The target was a bacterial COQ9 C-terminal domain-containing protein.

Target sequence: MKHEDVIQIKDEIILALLPNVEFDGWTWENVIQSAQEAGHKDTVARIVFPDKLLDVLDSFSDLADREMLKALQDIDPQELSVRERVSTALMKRFEFLSNYQEATKQSAAFWLVPSRKPQATKLVWRSADHIWNWAGDISTDYNRYTKRGLLSGIIVSSTLYWFNSNNDLIALRAFIDRRIENVMKFGKLISRIKTKK

Starting minibinder sequence: NKITEEEFIEEALEVLKEIYDKYKNQGVFSDEEIGLILAIFFFFIYKSLGDLELIEKLLKKFKKAIGDEEVFKFVLKYFYEFAQ

Predicted complex (target, then binder):
Amino acid sequence: MKHEDVIQIKDEIILALLPNVEFDGWTWENVIQSAQEAGHKDTVARIVFPDKLLDVLDSFSDLADREMLKALQDIDPQELSVRERVSTALMKRFEFLSNYQEATKQSAAFWLVPSRKPQATKLVWRSADHIWNWAGDISTDYNRYTKRGLLSGIIVSSTLYWFNSNNDLIALRAFIDRRIENVMKFGKLISRIKTKK
Amino acid sequence: NKITEEEFIEEALEVLKEIYDKYKNQGVFSDEEIGLILAIFFFFIYKSLGDLELIEKLLKKFKKAIGDEEVFKFVLKYFYEFAQ
Repeated sequence: MKHEDVIQIKDEIILALLPNVEFDGWTWENVIQSAQEAGHKDTVARIVFPDKLLDVLDSFSDLADREMLKALQDIDPQELSVRERVSTALMKRFEFLSNYQEATKQSAAFWLVPSRKPQATKLVWRSADHIWNWAGDISTDYNRYTKRGLLSGIIVSSTLYWFNSNNDLIALRAFIDRRIENVMKFGKLISRIKTKK
Repeated sequence: NKITEEEFIEEALEVLKEIYDKYKNQGVFSDEEIGLILAIFFFFIYKSLGDLELIEKLLKKFKKAIGDEEVFKFVLKYFYEFAQ
């Protein structure tokens, strides 16, 4: 089975599942049912999601990243400031997720389980990496690590803000812009400190 | 222009207090959520500088500056969870 065929099958199952998550939850039973509705055998669902819900919710996050990048295709990042690139990209991701806010809230609850923290951290980092790569950051040094960590913090805080709002994307954009400003202030301070080494 | 550790602490404290005040005034976040968000910034500073003593000094001064025992309890909880 080709890699692209696997991604397409995963997306078909997840998109069939998403409208039902608010009522039925992220359960393996619902994944199997949604696979059948999308025209896929139970065995195919087990093959594409070998770790079951871990893979399903990882793939949901991956889908959101790809939808963000698709929405960015017609935007030239060079016409935007670095601040605007970050906020624009993150807002495109939230615009996709805004169609599925309850499913996203339940996904976040899944990832808050302590045993899942390492994978949850990788997912947030992966999203931050996609945004910086689109924004034109090709750093291969210490600044690469710092930038992804900073954006990961913005993603987490913005997601919490979004969950506590009535899906108000205008207010969310303003919140994100303020958080980016906070991060940039810390970046300046950190770059100025004299280290002992 | 380079700055000393003490100058860094004073300037970082001003930014952290501004963040605290904004989150508190917005009324959207619980004390635990405010603590979590602030802990992310403390952890980021810690990872960037690699100096736990500096961060612990900053935490102590931040506690005094905000006077909010509940939020600070969560800042500590999440910071040390991240630092493990």

All structures and binding outcomes described here were computed, not measured.

## Design 1: K22D

In the starting binder, K22 on helix 1 lay near the like charge of target R178. With K22D, the design ranked far better and became the working design. The aspartate formed salt bridges with target R178 and R179, so the gain probably came from replacing repulsion with attraction.

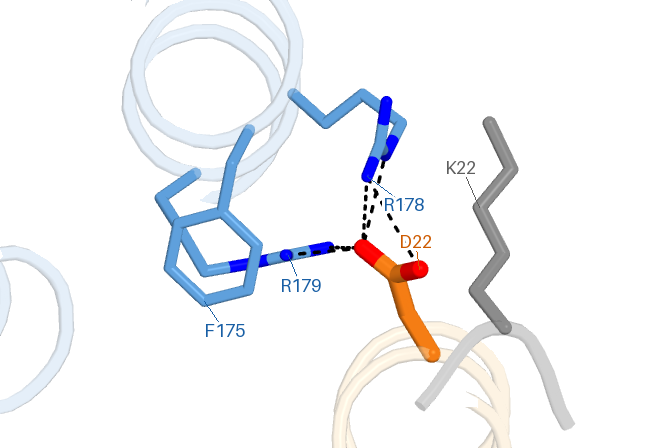
K22D near target F175, R178 and R179, with the old side chain in gray, the new one in orange and target residues in blue. Here and below, any dashes link polar atoms that lie close in one sampled model; only those that persist from model to model count as bonds in the text.

## Design 2: F29I

F29I replaced a binder loop residue that rested against target S157, L160, Y161 and F175. The ranking was essentially unchanged, and F29 was kept. Isoleucine only grazed target L160 and N164, and the contacts do not explain why the lost packing cost so little.

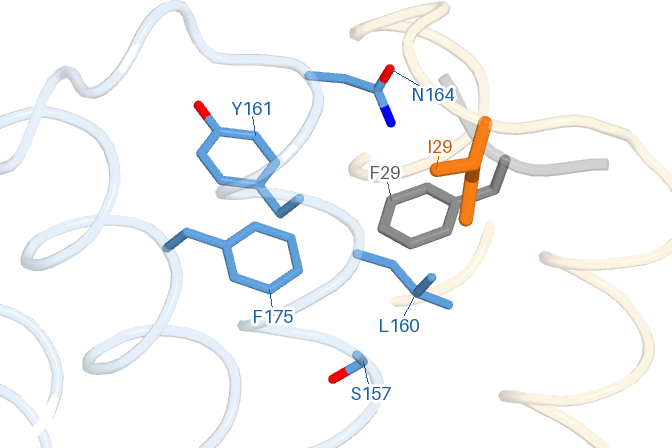
F29I with target S157, L160, Y161, N164 and F175.

## Design 3: L16F and I45D

L16F in helix 1 and I45D in helix 2 changed two residues that touched target F186. The pair was predicted to bind better, and both were carried forward. Each new side chain still met F186, and D45 also reached target I190. Aromatic packing by binder F16 may have helped, but neither substitution was made alone.

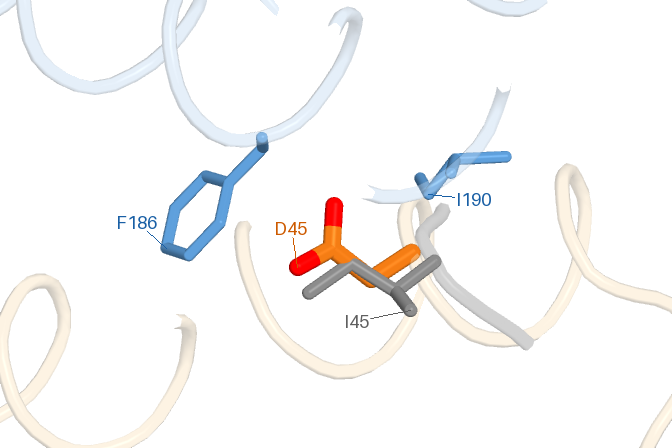
I45D beside target F186 and I190.

## Design 4: A12L and D45K

A12L enlarged a helix 1 residue that only brushed target F186 and L189, while D45K reversed the charge beside target F186 and I190. This design ranked far lower and was dropped. Both new side chains packed against the same partners, and K45 hydrogen-bonded to the F186 backbone, but binder I3, F8 and I40 lost contacts. Crowding or the positive charge could have disturbed the fit, and the two substitutions' effects cannot be separated.

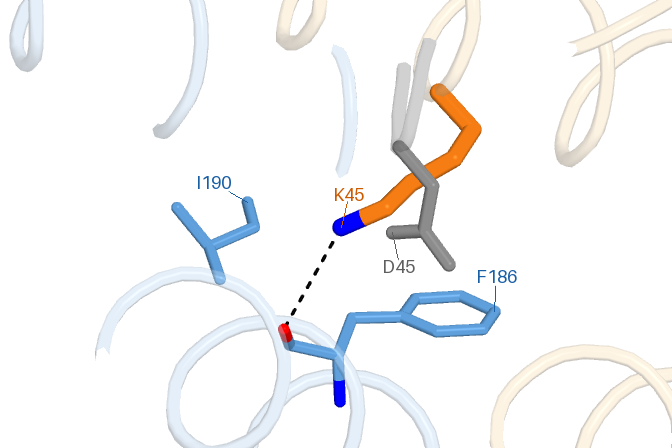
D45K beside target F186 and I190.

## Design 5: E11W and D22M

Two helix 1 substitutions were combined: E11W, where glutamate lay against target L189, and D22M, where aspartate paired with target R178 and R179. The result was a far poorer predicted binder and was not kept. It could not be placed reliably on the target, so its contacts are unknown. Removal of the acid at position 22 is a plausible cause, although the tryptophan may have contributed.

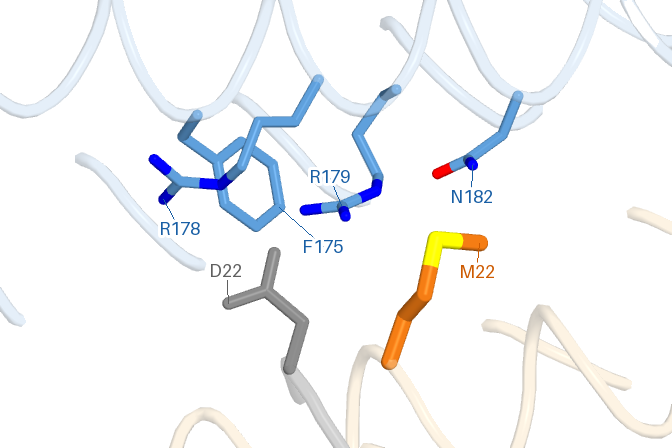
D22M with target F175, R178, R179 and N182.

## Design 6: D45F

D45F put an aromatic ring where the helix 2 aspartate touched target F186 and I190. It ranked worse, and D45 stayed. Phenylalanine met the same residues, but amid other shifts, binder F8, I40 and F41 lost their packing with target I190, G153 and V183, respectively. Despite its nonpolar partners, this position may have little room for a large side chain.

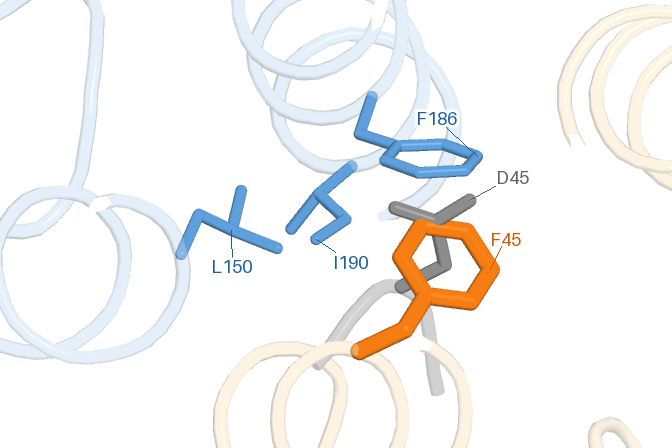
D45F with target L150, F186 and I190.

## Design 7: D22I

D22I, made alone, replaced the binder aspartate that bridged target R178 and R179. The design was predicted to bind far worse, so D22 was retained. Isoleucine touched both arginines but could form no salt bridges, and binder E18 lost its hydrogen bond to target N182. Together with the lysine and methionine variants, this suggests that negative charge mattered more here than packing.

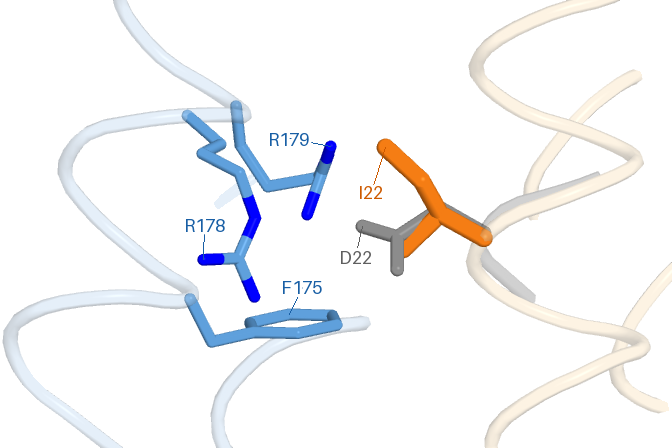
D22I near target F175, R178 and R179.

## Design 8: V15R

Binder V15, in helix 1, sat against target N182, K185 and F186. Introducing V15R gave a poorer predicted binder, which was set aside. Arginine still touched K185 and F186 but brought its positive charge close to the lysine, and binder E18 and F41 lost contacts. Repulsion and extra bulk probably both played a part.

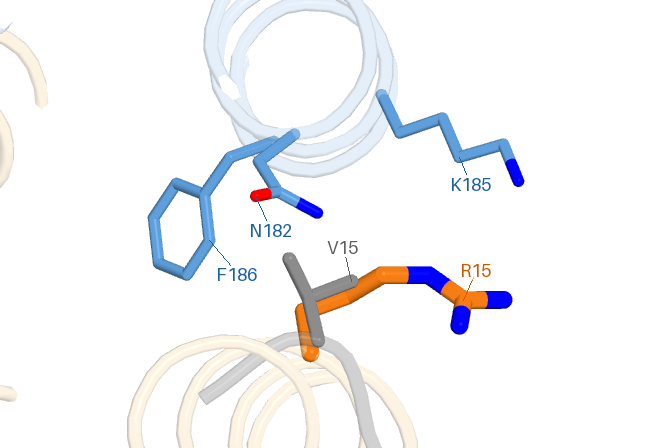
V15R among target N182, K185 and F186.

## Design 9: F16R

F16R exchanged the helix 1 ring that lay against target F186 for a charged side chain. The design ranked far lower, and F16 was kept. Arginine found no stable partner on the target, and binder I19 also lost its contact with F186. The target's ring appears to favor a hydrophobic neighbor here, as both leucine and phenylalanine were.

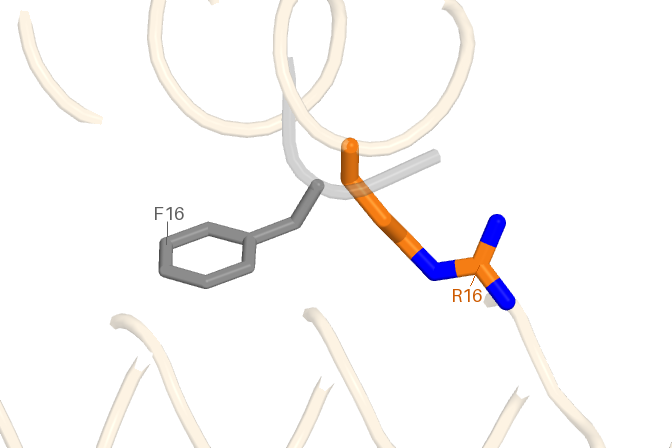
F16R, with the old binder overlaid on the new pose and no target residue near enough to draw.

## Design 10: V28A

V28A shortened a binder loop residue that touched target N164. Predicted binding was about the same, and the working design kept V28. Alanine maintained the contact and hydrogen-bonded to N164 through its backbone, suggesting that valine's extra methyl groups contributed little.

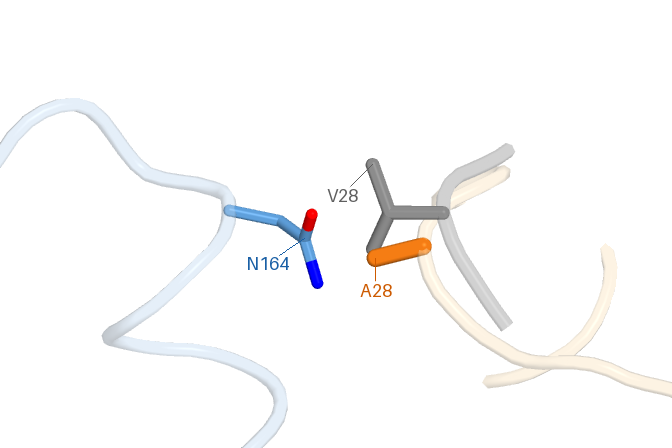
V28A next to target N164.

## Design 11: E11F

In helix 1, E11F replaced the glutamate that leaned on target L189. The design ranked about level with the working design and was not adopted. Phenylalanine also packed against L189, while binder E18 lost its hydrogen bond to target N182 and binder F41 parted from target F186. Those losses may have offset any hydrophobic benefit.

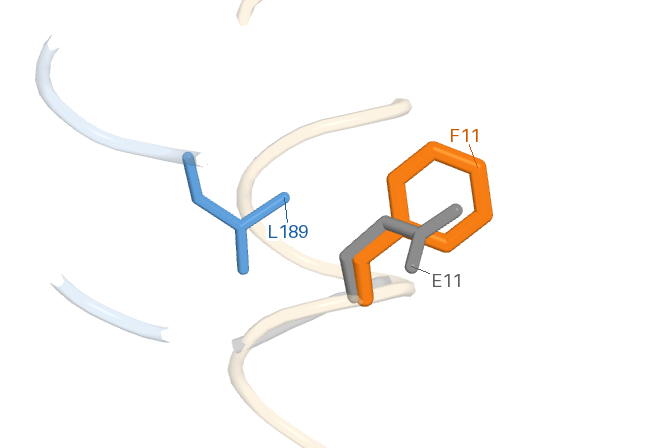
E11F next to target L189.

## Design 12: T4Y and Y23L

T4Y and Y23L were made near opposite ends of helix 1. T4 had scarcely reached target I193, whereas Y23 hydrogen-bonded to target S157 and packed against it, F175 and R179. The design ranked higher, and both substitutions entered the working design. Y4 lay against target K196, and L23 kept only the F175 contact. Binder N1 and I3 lost contacts, but E11 gained a salt bridge with target R192, and binder Q26 met F175. Either the tyrosine's reach or repacking around the smaller leucine could account for the gain.

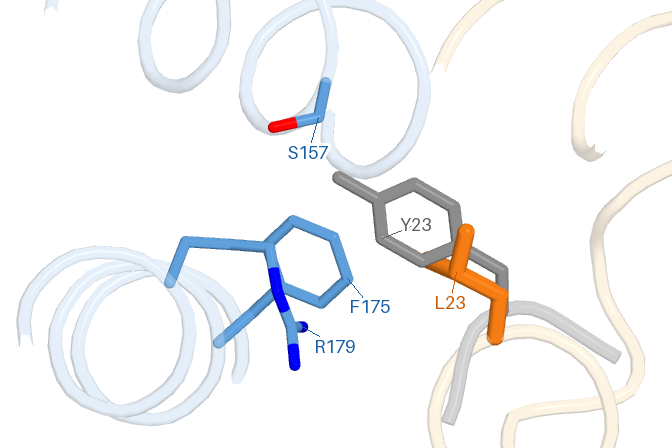
Y23L with target S157, F175 and R179.

## Design 13: F44Q

Binder F44, in helix 2, contacted target W125, Y145 and G149. F44Q made no appreciable difference to the ranking and was not carried forward. Glutamine touched only G149, and binder S48 lost its hydrogen bond to target T146. The aromatic ring thus seemed dispensable.

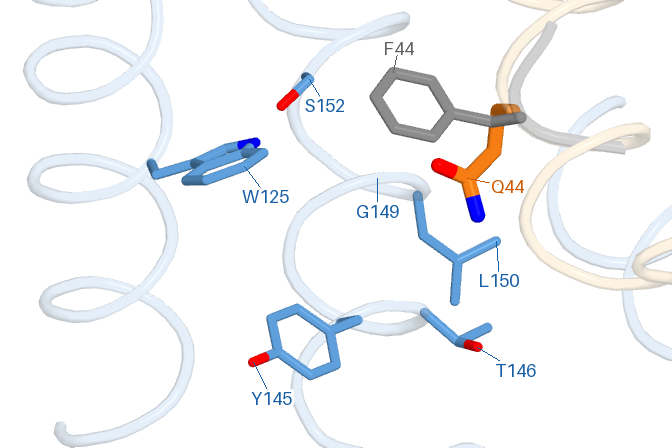
F44Q with target W125, Y145, T146, G149, L150 and S152.

## Design 14: F8V and F44L

F8V shrank a helix 1 residue touching target L189 and I193, and F44L replaced the ring against target W125, Y145 and G149. This was a comparable predicted binder, and neither substitution was kept. V8 held both of its contacts, while L44 met target G149 and L150. Binder L49 gained target I193, but the bond from binder S48 to target T146 was among the losses. Opposing effects may have cancelled.

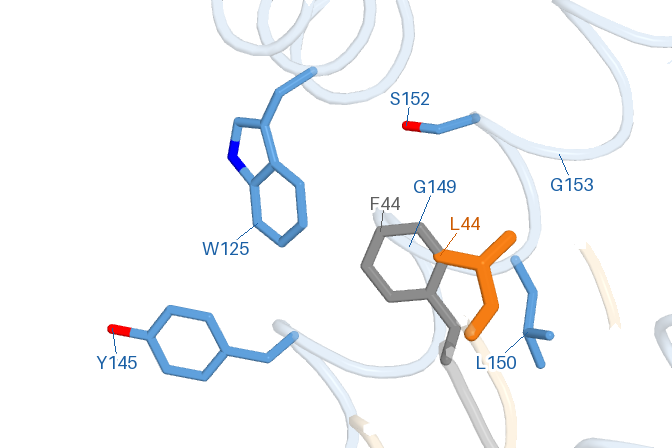
F44L with target W125, Y145, G149, L150, S152 and G153.

## Design 15: Q26Y

Q26Y altered a residue near the end of helix 1 that rested on target Y161 and F175. The ranking hardly moved, and Q26 remained. Tyrosine kept both contacts and hydrogen-bonded to target R178, but binder D22 no longer packed against target R179, which perhaps balanced the new bond.

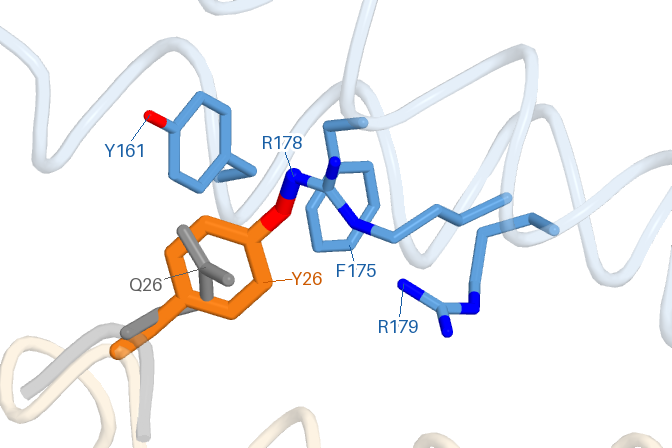
Q26Y near target Y161, F175, R178 and R179.

## Design 16: F44V

F44V placed a small, branched side chain where the helix 2 phenylalanine touched target W125, Y145 and G149. It was predicted to bind better and became the working design. Valine packed against target G149 and L150, while binder F41 gained L150 and binder L49 gained target I193. Unlike the glutamine and leucine designs, this one preserved the hydrogen bond from binder S48 to target T146. Valine may have let the helix settle against the target without disturbing that bond.

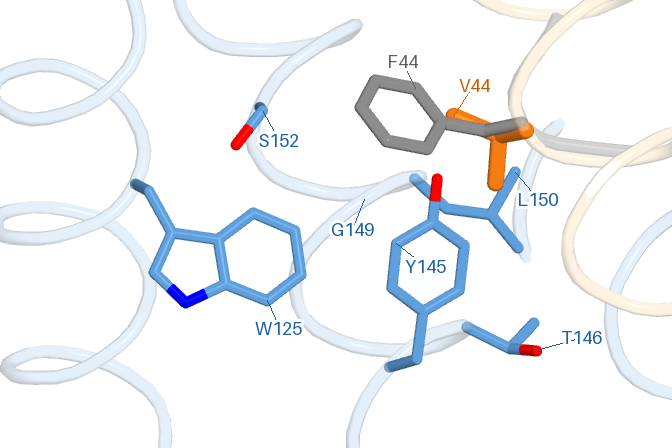
F44V with target W125, Y145, T146, G149, L150 and S152.

## The final design and the target's preferences

Design 16 was the best overall and ranked far better than the start. It carried T4Y, L16F, K22D, Y23L, F44V and I45D, and its interface was predicted with confidence.

Final sequence: NKIYEEEFIEEALEVFKEIYDDLKNQGVFSDEEIGLILAIFFFVDYKSLGDLELIEKLLKKFKKAIGDEEVFKFVLKYFYEFAQ

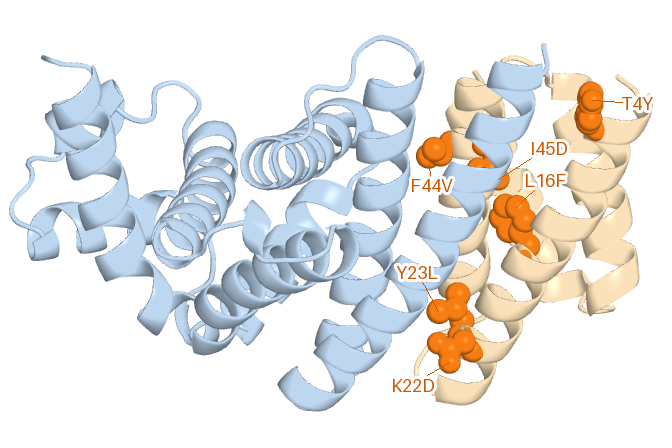
The final complex, with the target in pale blue, the binder in pale orange and side chains that differ from the start as orange spheres.

The predictions favor an acidic residue at binder position 22, facing target R178 and R179, and hydrophobic side chains around target F186, supplied here by V15, F16, I19 and F41. At binder position 44 they favor a compact valine against target G149 and L150, with binder S48 still bonded to target T146. Aspartate is preferred to phenylalanine at position 45, while binder Y4 and L23 are supported only as a pair. Binder positions 8, 11, 26, 28 and 29 contact the target but appear more tolerant.

The predictions disfavor a positive or nonpolar residue at binder position 22, arginine at 15 or 16, and probably bulky side chains at 45. Extra contact from a single side chain is not enough: the preferred binder matches the target's charges and covers F186 without unsettling the neighboring packing.